# Side-chain changes in a minibinder against a DUF6879 protein

The target was a DUF6879 domain-containing protein from Actinomycetes, possibly a single domain of it. Its site spanned a helical surface and neighbouring strands and loops.

Target sequence: MRSAQRSAHHLEMRDAYDLDADYREWSEGNLFDPSERWPWWIELVSSTVARGVAVQRARIVSEPLSSYTRYEYELTGGHNVKAGEDVRWLPRRQSSDLALPGNDFWLFDGVTVLFNHFAGDGTMTGEELVTDQSVVGLCSSAFSAVWERAIPHQEYRPA

Starting 90-residue minibinder: MSERDRLMRAAVEEGLAALEELREKRPDVNPTVYFVLAQLLIQSLKHYDAPPGSPPARQRARRVKALRQFAAQHGDEEFRRRIERALGRQ

Structure prediction before any mutation:
Amino acid sequence: MRSAQRSAHHLEMRDAYDLDADYREWSEGNLFDPSERWPWWIELVSSTVARGVAVQRARIVSEPLSSYTRYEYELTGGHNVKAGEDVRWLPRRQSSDLALPGNDFWLFDGVTVLFNHFAGDGTMTGEELVTDQSVVGLCSSAFSAVWERAIPHQEYRPA
Amino acid sequence: MSERDRLMRAAVEEGLAALEELREKRPDVNPTVYFVLAQLLIQSLKHYDAPPGSPPARQRARRVKALRQFAAQHGDEEFRRRIERALGRQ
């Protein structure tokens, strides 16, 4: 892994996150350009990718998509993909045989995990940095297995 | 946009600009480290007003500690000043 490529791999497994003002605006039909709304993520990711870090995002979703996941799907091209992320989607039905960790995470360089913790209502409550090899191994194997099955954003056509 | 959201966005922009300027001065530092630090900064600023003693406030304190340790280890005086300004805008 570390022979040539730095990486930031993100696994998302919830059907909803924070139902904040941006989501509510979209859900009311008031569409916006994500690159204008959240320019700092685009700047951060593009400069990170330019420095040789592969940024990959896998989203496990229930189908039919929740309203929140539809929101994410419709904004992904103009935001995450524009920023330089490689984004893939996996219908949850196709993950029944996978060993997945209990929480969303980032895996950095294959050696450091940052778990994201959420309340039941989707509000982020914290994160947890872990370097324990057994936990890192679980996350690494899970991300790889999801990634191999997952559908590239440009090919994903949810009902 | 609320005044809270406006102030938080301004602080995020200041902190990320400081990180980008430091990245330009220190290309020897692992670029993945900058990505992690940027995420910690954004989360610290999003939770600047968490109630004292709450789980979000404790998590913010850990993030701020990590940001300050990085600044002591790798930053120059300008970077440290800008990061403290961003963290203290709230």
């Amino acid at each position: 892994m570390r022979s040539a490529q730095r990486s930031a791999h993100h696994l998302e497994m919830r059907d909803a996150y924070d139902l904040d003002a941006d989501y509510r605006e979209w859900s009311e039909g008031n569409l916006f350009d994500p690159s204008e709304r959240w320019p700092w993520w685009i700047e951060l990711v593009s400069s990170t990718v330019a420095r040789g870090v592969a940024v990959q995002r896998a989203r496990i979703v229930s189908e039919p998509l929740s309203s929140y996941t539809r929101y994410e799907y419709e904004l992904t091209g103009g935001h995450n993909v524009k920023a330089g992320e490689d984004v893939r989607w996996l219908p949850r039905r196709q993950s029944s045989d996978l060993a997945l960790p209990g929480n969303d995470f980032w895996l950095f360089d294959g050696v450091t995990v940052l778990f994201n913790h959420f309340a039941g209502d989707g509000t982020m409550t914290g994160e947890e940095l872990v370097t324990d090899q057994s936990v890192v191994g679980l996350c690494s194997s899970a991300f790889s297995a999801v990634w191999e099955r997952a559908i590239p954003h440009q090919e994903y056509r949810p009902a | 946009m609320s005044e809270r959201d406006r102030l938080m966005r301004a602080a995020v922009e200041e902190g990320l600009a400081a990180l980008e300027e430091l990245r330009e001065k220190r290309p020897d530092v692992n670029p993945t480290v900058y990505f992690v630090l940027a995420q910690l900064l954004i989360q610290s600023l999003k939770h600047y007003d968490a109630p004292p003693g709450s789980p979000p406030a404790r998590q913010r304190a850990r993030r701020v500690k990590a940001l300050r340790q990085f600044a002591a280890q790798h930053g120059d005086e300008e970077f440290r000043r800008r990061i403290e300004r961003a963290l203290g805008r709230q």

All structures and binding effects were computed, not measured. Each mutant was made from, and compared with, the best design so far, termed the parent. Residues belong to the binder unless assigned to the target.

## 1. Positions 9, 31, 42 and 63

The first mutant changed R to S at position 9, P to L at 31, I to V at 42 and R to N at 63. The original residues contacted, respectively, the target's R37 backbone, R51 and V53, W40, and E127. Modelled binding dropped sharply. No reliable pose emerged to separate the four effects.

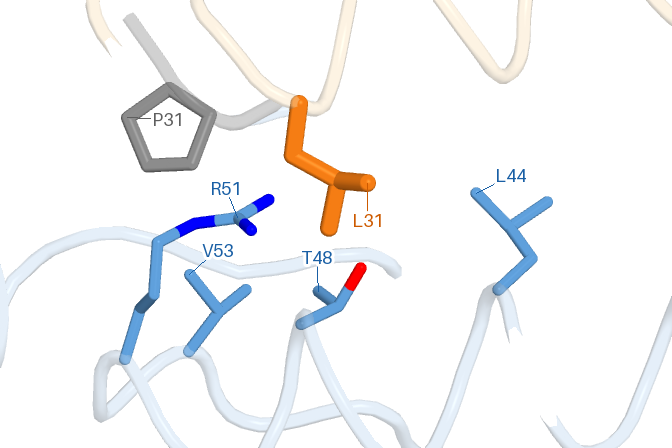
P to L at position 31, with the old side chain gray, the new orange, and target L44, T48, R51 and V53 blue. Here and below, any dashes link polar atoms that lie close in one sampled model; the text goes by what most predictions agree on, which may be fewer bonds.

## 2. Positions 9, 20, 23 and 40

This mutant combined R to Q at position 9, E to F at 20, R to K at 23 and L to F at 40. The arginines hydrogen-bonded to target R37 and S47, while E20 and L40 made only glancing contacts. The predicted interface was far less stable, with a geometry too uncertain to explain why.

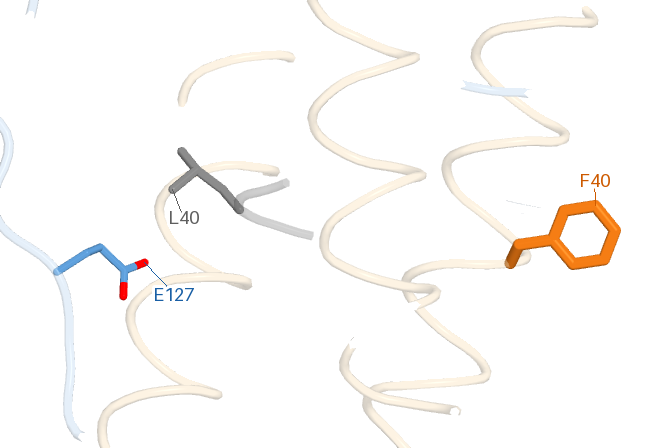
L to F at position 40 near target E127, overlaid on the parent's pose.

## 3. Positions 16, 32, 36 and 39

The changes were L to F at position 16, T to I at 32, V to L at 36 and Q to R at 39. L16 and V36 touched target W40 and F108; T32 and Q39 hydrogen-bonded to target D109 and W106. The binder's computed hold was much weaker. The pose shifted, both hydrogen bonds disappeared, and R39 paired with target E127, perhaps because its charge suited the aromatic surroundings poorly.

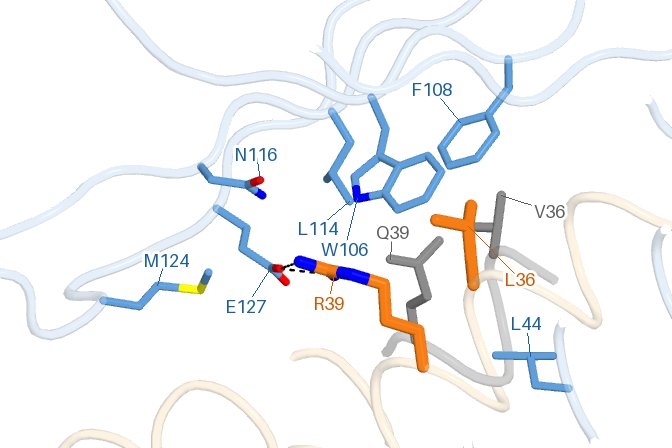
Q to R at position 39 and V to L at 36, near target W106, F108 and E127.

## 4. Position 59

Q to V at position 59 replaced a residue lying against target G126. Here the change kept predicted binding about steady. V59 also reached target T125, whose backbone gained a hydrogen bond from R62, but the parent was retained.

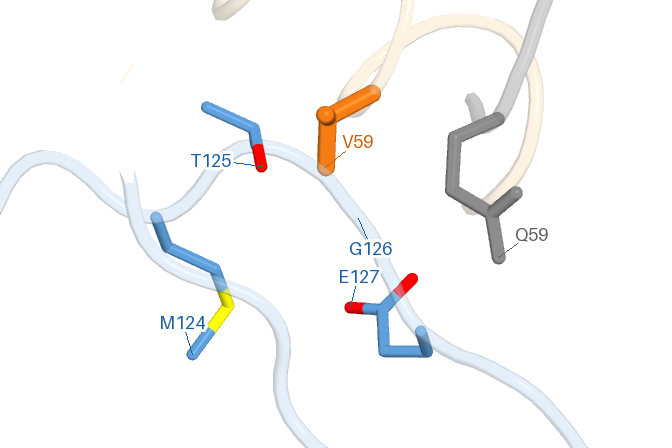
Q to V at position 59, beside target M124 through E127.

## 5. Positions 30 and 35

N to W at position 30 accompanied F to L at 35. Loop residue N30 hydrogen-bonded to target R6 and D109; F35, on helix 2, nestled among target A8, W41, L44, V45, T48, W106 and F108. Adding these changes was expected to make binding far weaker. No dependable pose remained, possibly reflecting lost hydrogen bonds, an underfilled pocket or both.

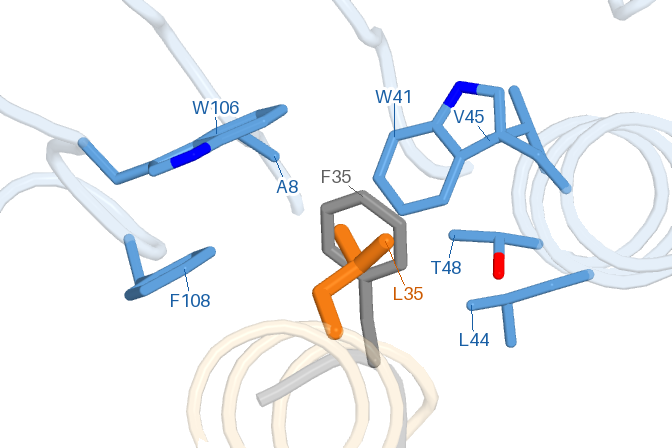
F to L at position 35, among target W41, L44, W106 and F108.

## 6. Positions 33 and 39

This mutant changed V to A at position 33, which lacked steady contacts, and Q to M at 39, which touched target W41 and W106. The pair made it bind better in the model, and it became the parent. A33 stayed uninvolved, while M39 traded a hydrogen bond for contact with target F108. Flexible, nonpolar methionine plausibly suited this aromatic patch, although neither change was tested alone.

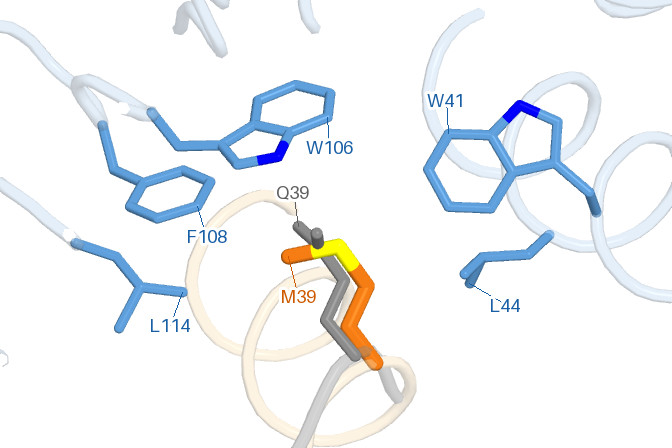
Q to M at position 39, near target W41, W106 and F108.

## 7. Positions 31 and 70

P to K at position 31 and F to R at 70 replaced residues touching target R51 and V53, and target L129, respectively. Modelled binding fell steeply, and the binder could not be placed reliably. Both changes put positive charge at nonpolar contacts, a possible cause.

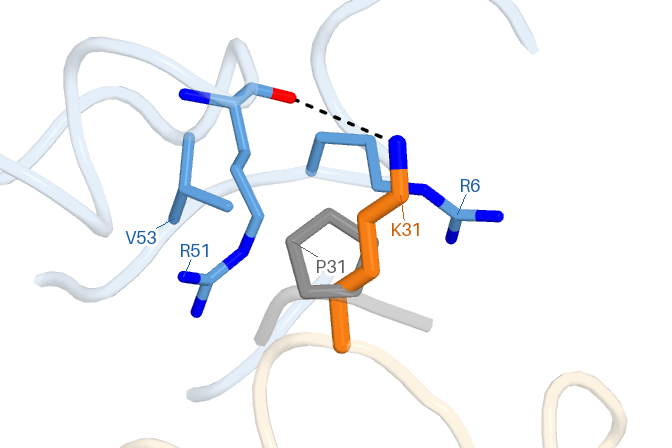
P to K at position 31, near target R6, R51 and V53.

## 8. Positions 27 and 35

P to L at position 27, which grazed target R51, came with F to R at 35, in the pocket. The predicted interface was much less stable. No convincing pose formed, probably because burying arginine's charge was costly.

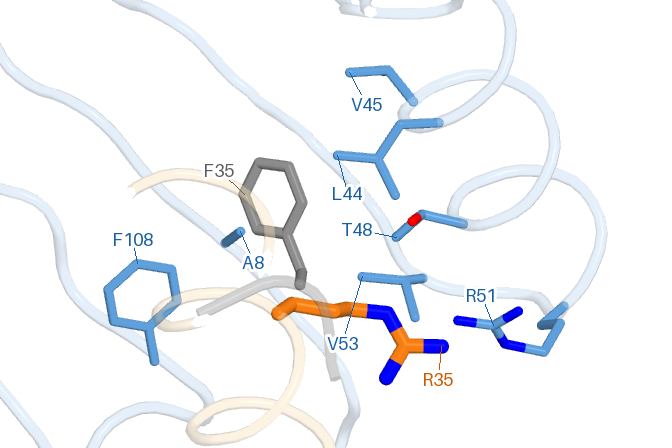
F to R at position 35, near target L44, T48 and F108.

## 9. Position 34

Y to L at position 34 removed a ring resting on target L44. The mutant's computed hold was weaker. L34 made no lasting contact, suggesting that leucine lacked the necessary reach.

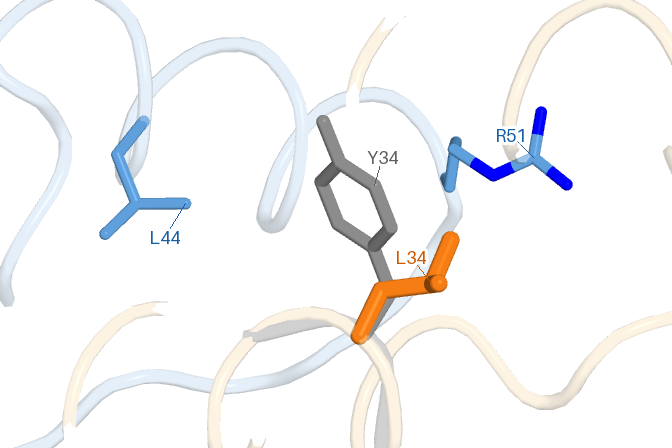
Y to L at position 34, near target L44 and R51.

## 10. Positions 23, 38, 43 and 59

The changes were R to L at position 23, A to S at 38, Q to L at 43 and Q to V at 59. R23 grazed target S47 and R51, A38 touched target L44, Q43 had no steady partner, and Q59 met target M124 and T125. Together they raised predicted binding, and all four were carried forward. L23 lay against target R51, perhaps benefiting from the removal of positive charge. L43 brushed target W40 and E127, while S38 and V59 kept their predecessors' neighbours. No single change could be credited.

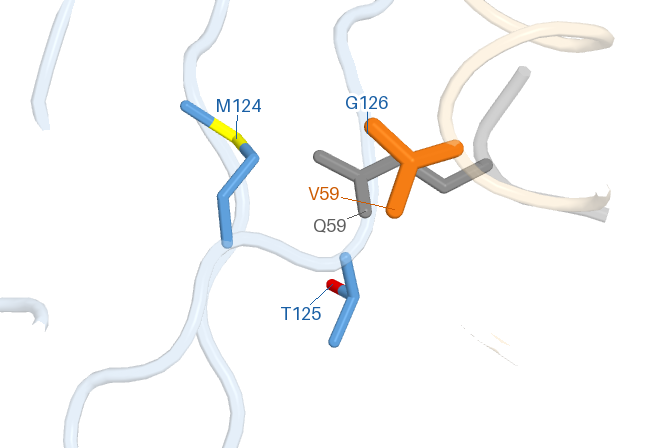
Q to V at position 59, beside target M124, T125 and G126.

## 11. Positions 23, 30, 39 and 46

This mutant changed L to R at position 23, N to D at 30, M to F at 39 and K to P at 46. Their respective target partners had been R51, R6 and D109, W41 and W106, and, marginally, W40. Binding was expected to be far weaker. F39 kept its aromatic contacts and P46 had no steady ones. R23 brought like charge near target R51, and D30 left N30's partners for target R2, so electrostatics may have contributed.

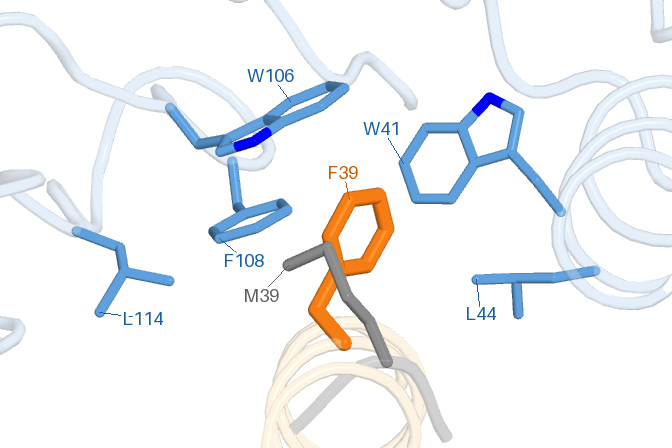
M to F at position 39, near target W41, W106 and F108.

## 12. Positions 30 and 35

N to F at position 30 and F to Y at 35 replaced a partner of target R6 and D109, and the pocket's occupant. The mutant bound far worse in the model, with no trustworthy pose. Lost hydrogen bonding or a buried hydroxyl could have been responsible.

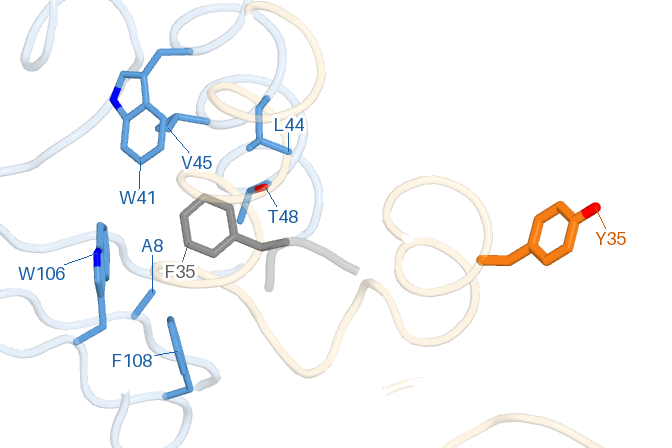
F to Y at position 35, overlaid on the parent's pose among target W41, W106 and F108.

## 13. Position 35

F to Q at position 35 altered only the pocket residue. Modelled binding dropped sharply. No reliable pose survived, implying that a polar amide could not replace the buried ring.

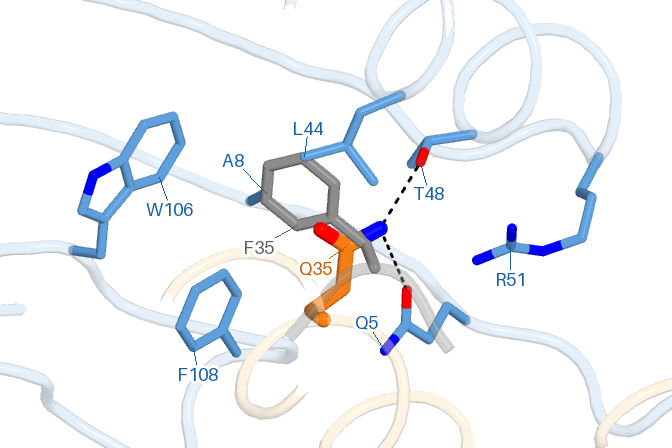
F to Q at position 35, near target L44, W106 and F108.

## 14. Positions 30 and 35

N to H at position 30, beside target R6 and D109, accompanied F to D at 35, in the pocket. The predicted interface was far less stable. Its geometry was unresolved, plausibly because aspartate resisted burial among nonpolar residues.

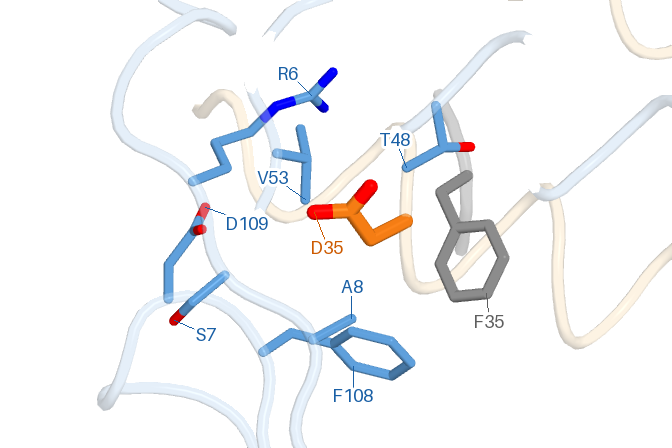
F to D at position 35, near target A8, F108 and D109.

## 15. Position 62

R to Q at position 62 altered a helix 3 residue that touched target G126 and hydrogen-bonded to the target's T125 backbone. The computed hold was stronger, and this mutant became the parent. Q62 bonded instead to the target's E127 backbone, and K46 gained a salt bridge with target D18. The shorter, neutral side chain may have fitted the strand better.

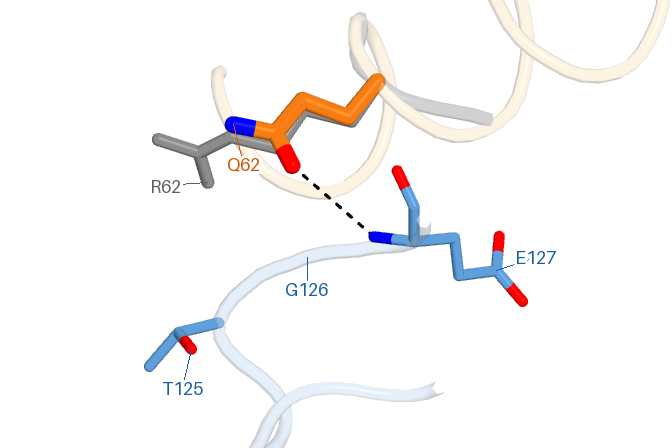
R to Q at position 62, beside target T125, G126 and E127.

## 16. Positions 31, 34, 59 and 66

The changes were P to Q at position 31, Y to F at 34, V to A at 59 and A to R at 66. Their respective target neighbours had been R51 and V53, L44, M124 and T125, and, loosely, L114 and L129. Here predicted binding was greatly lowered. Q31 and R66 added contacts, but F34 and A59 largely disengaged and the K46 salt bridge vanished, losses that perhaps outweighed the gains.

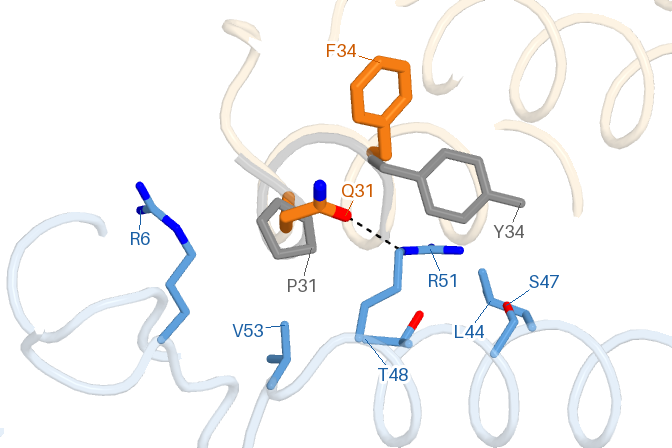
P to Q at position 31 and Y to F at 34, near target L44, R51 and V53.

## 17. Positions 35, 63, 66 and 70

This mutant combined F to Y at position 35, R to L at 63, A to S at 66 and F to W at 70. F35 filled the pocket, R63 paired with target E127, A66 skimmed target L114 and L129, and F70 touched target T112 and L129. These changes were expected to make binding much weaker. Y35 lost target W41 and W106, W70 lost target T112, and the salt bridges from positions 46 and 63 disappeared; any of these might have mattered.

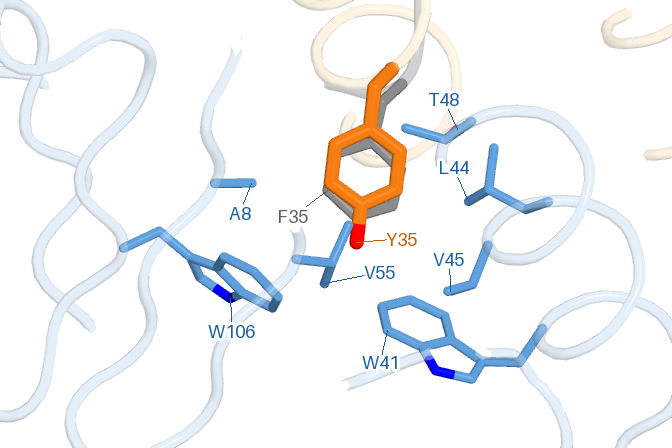
F to Y at position 35, among target W41, L44 and W106.

## 18. Positions 32 and 73

T to I at position 32 accompanied Q to S at 73. T32 touched target F108 and hydrogen-bonded to target D109, while Q73 grazed target L129 and T131. The mutant bound worse in the model. S73 disengaged, and I32 touched more residues but lacked the hydrogen bond, which the extra packing perhaps could not replace.

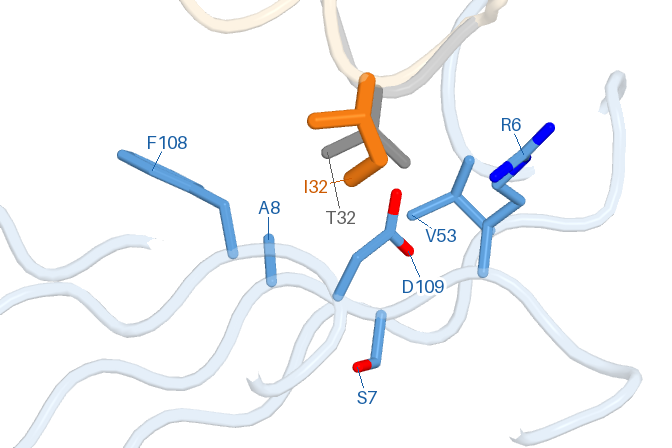
T to I at position 32, near target R6, F108 and D109.

## The resulting design

Mutant 15 was the best overall, with a confidently modelled interface and far better predicted binding than the start. It carried L23, A33, S38, M39, L43, V59 and Q62.

Final sequence: MSERDRLMRAAVEEGLAALEELLEKRPDVNPTAYFVLSMLLILSLKHYDAPPGSPPARVRAQRVKALRQFAAQHGDEEFRRRIERALGRQ

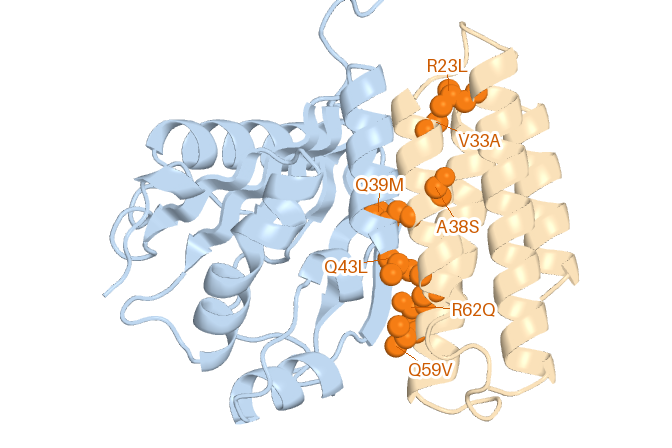
The final complex, with the target pale blue, the binder pale orange and side chains differing from the start as orange spheres.

The predictions favored an interface centred on helix 2, with phenylalanine at 35 in the hydrophobic pocket, tyrosine at 34 against target L44, and methionine at 39 against target W41 and W106. On helix 3, they favored glutamine at 62 bonding to the target backbone.

As for position 39, evidence elsewhere came from combined changes. It supported small hydrogen-bonding residues at 30 and 32 facing target D109, proline at 31, an uncharged residue at 23 beside target R51, arginine at 63 for target E127, and phenylalanine at 70 against target T112 and L129. The predictions argued against polar or charged residues in the pocket, positive charge near target R51, and giving up the hydrogen bonds to target D109 for extra bulk.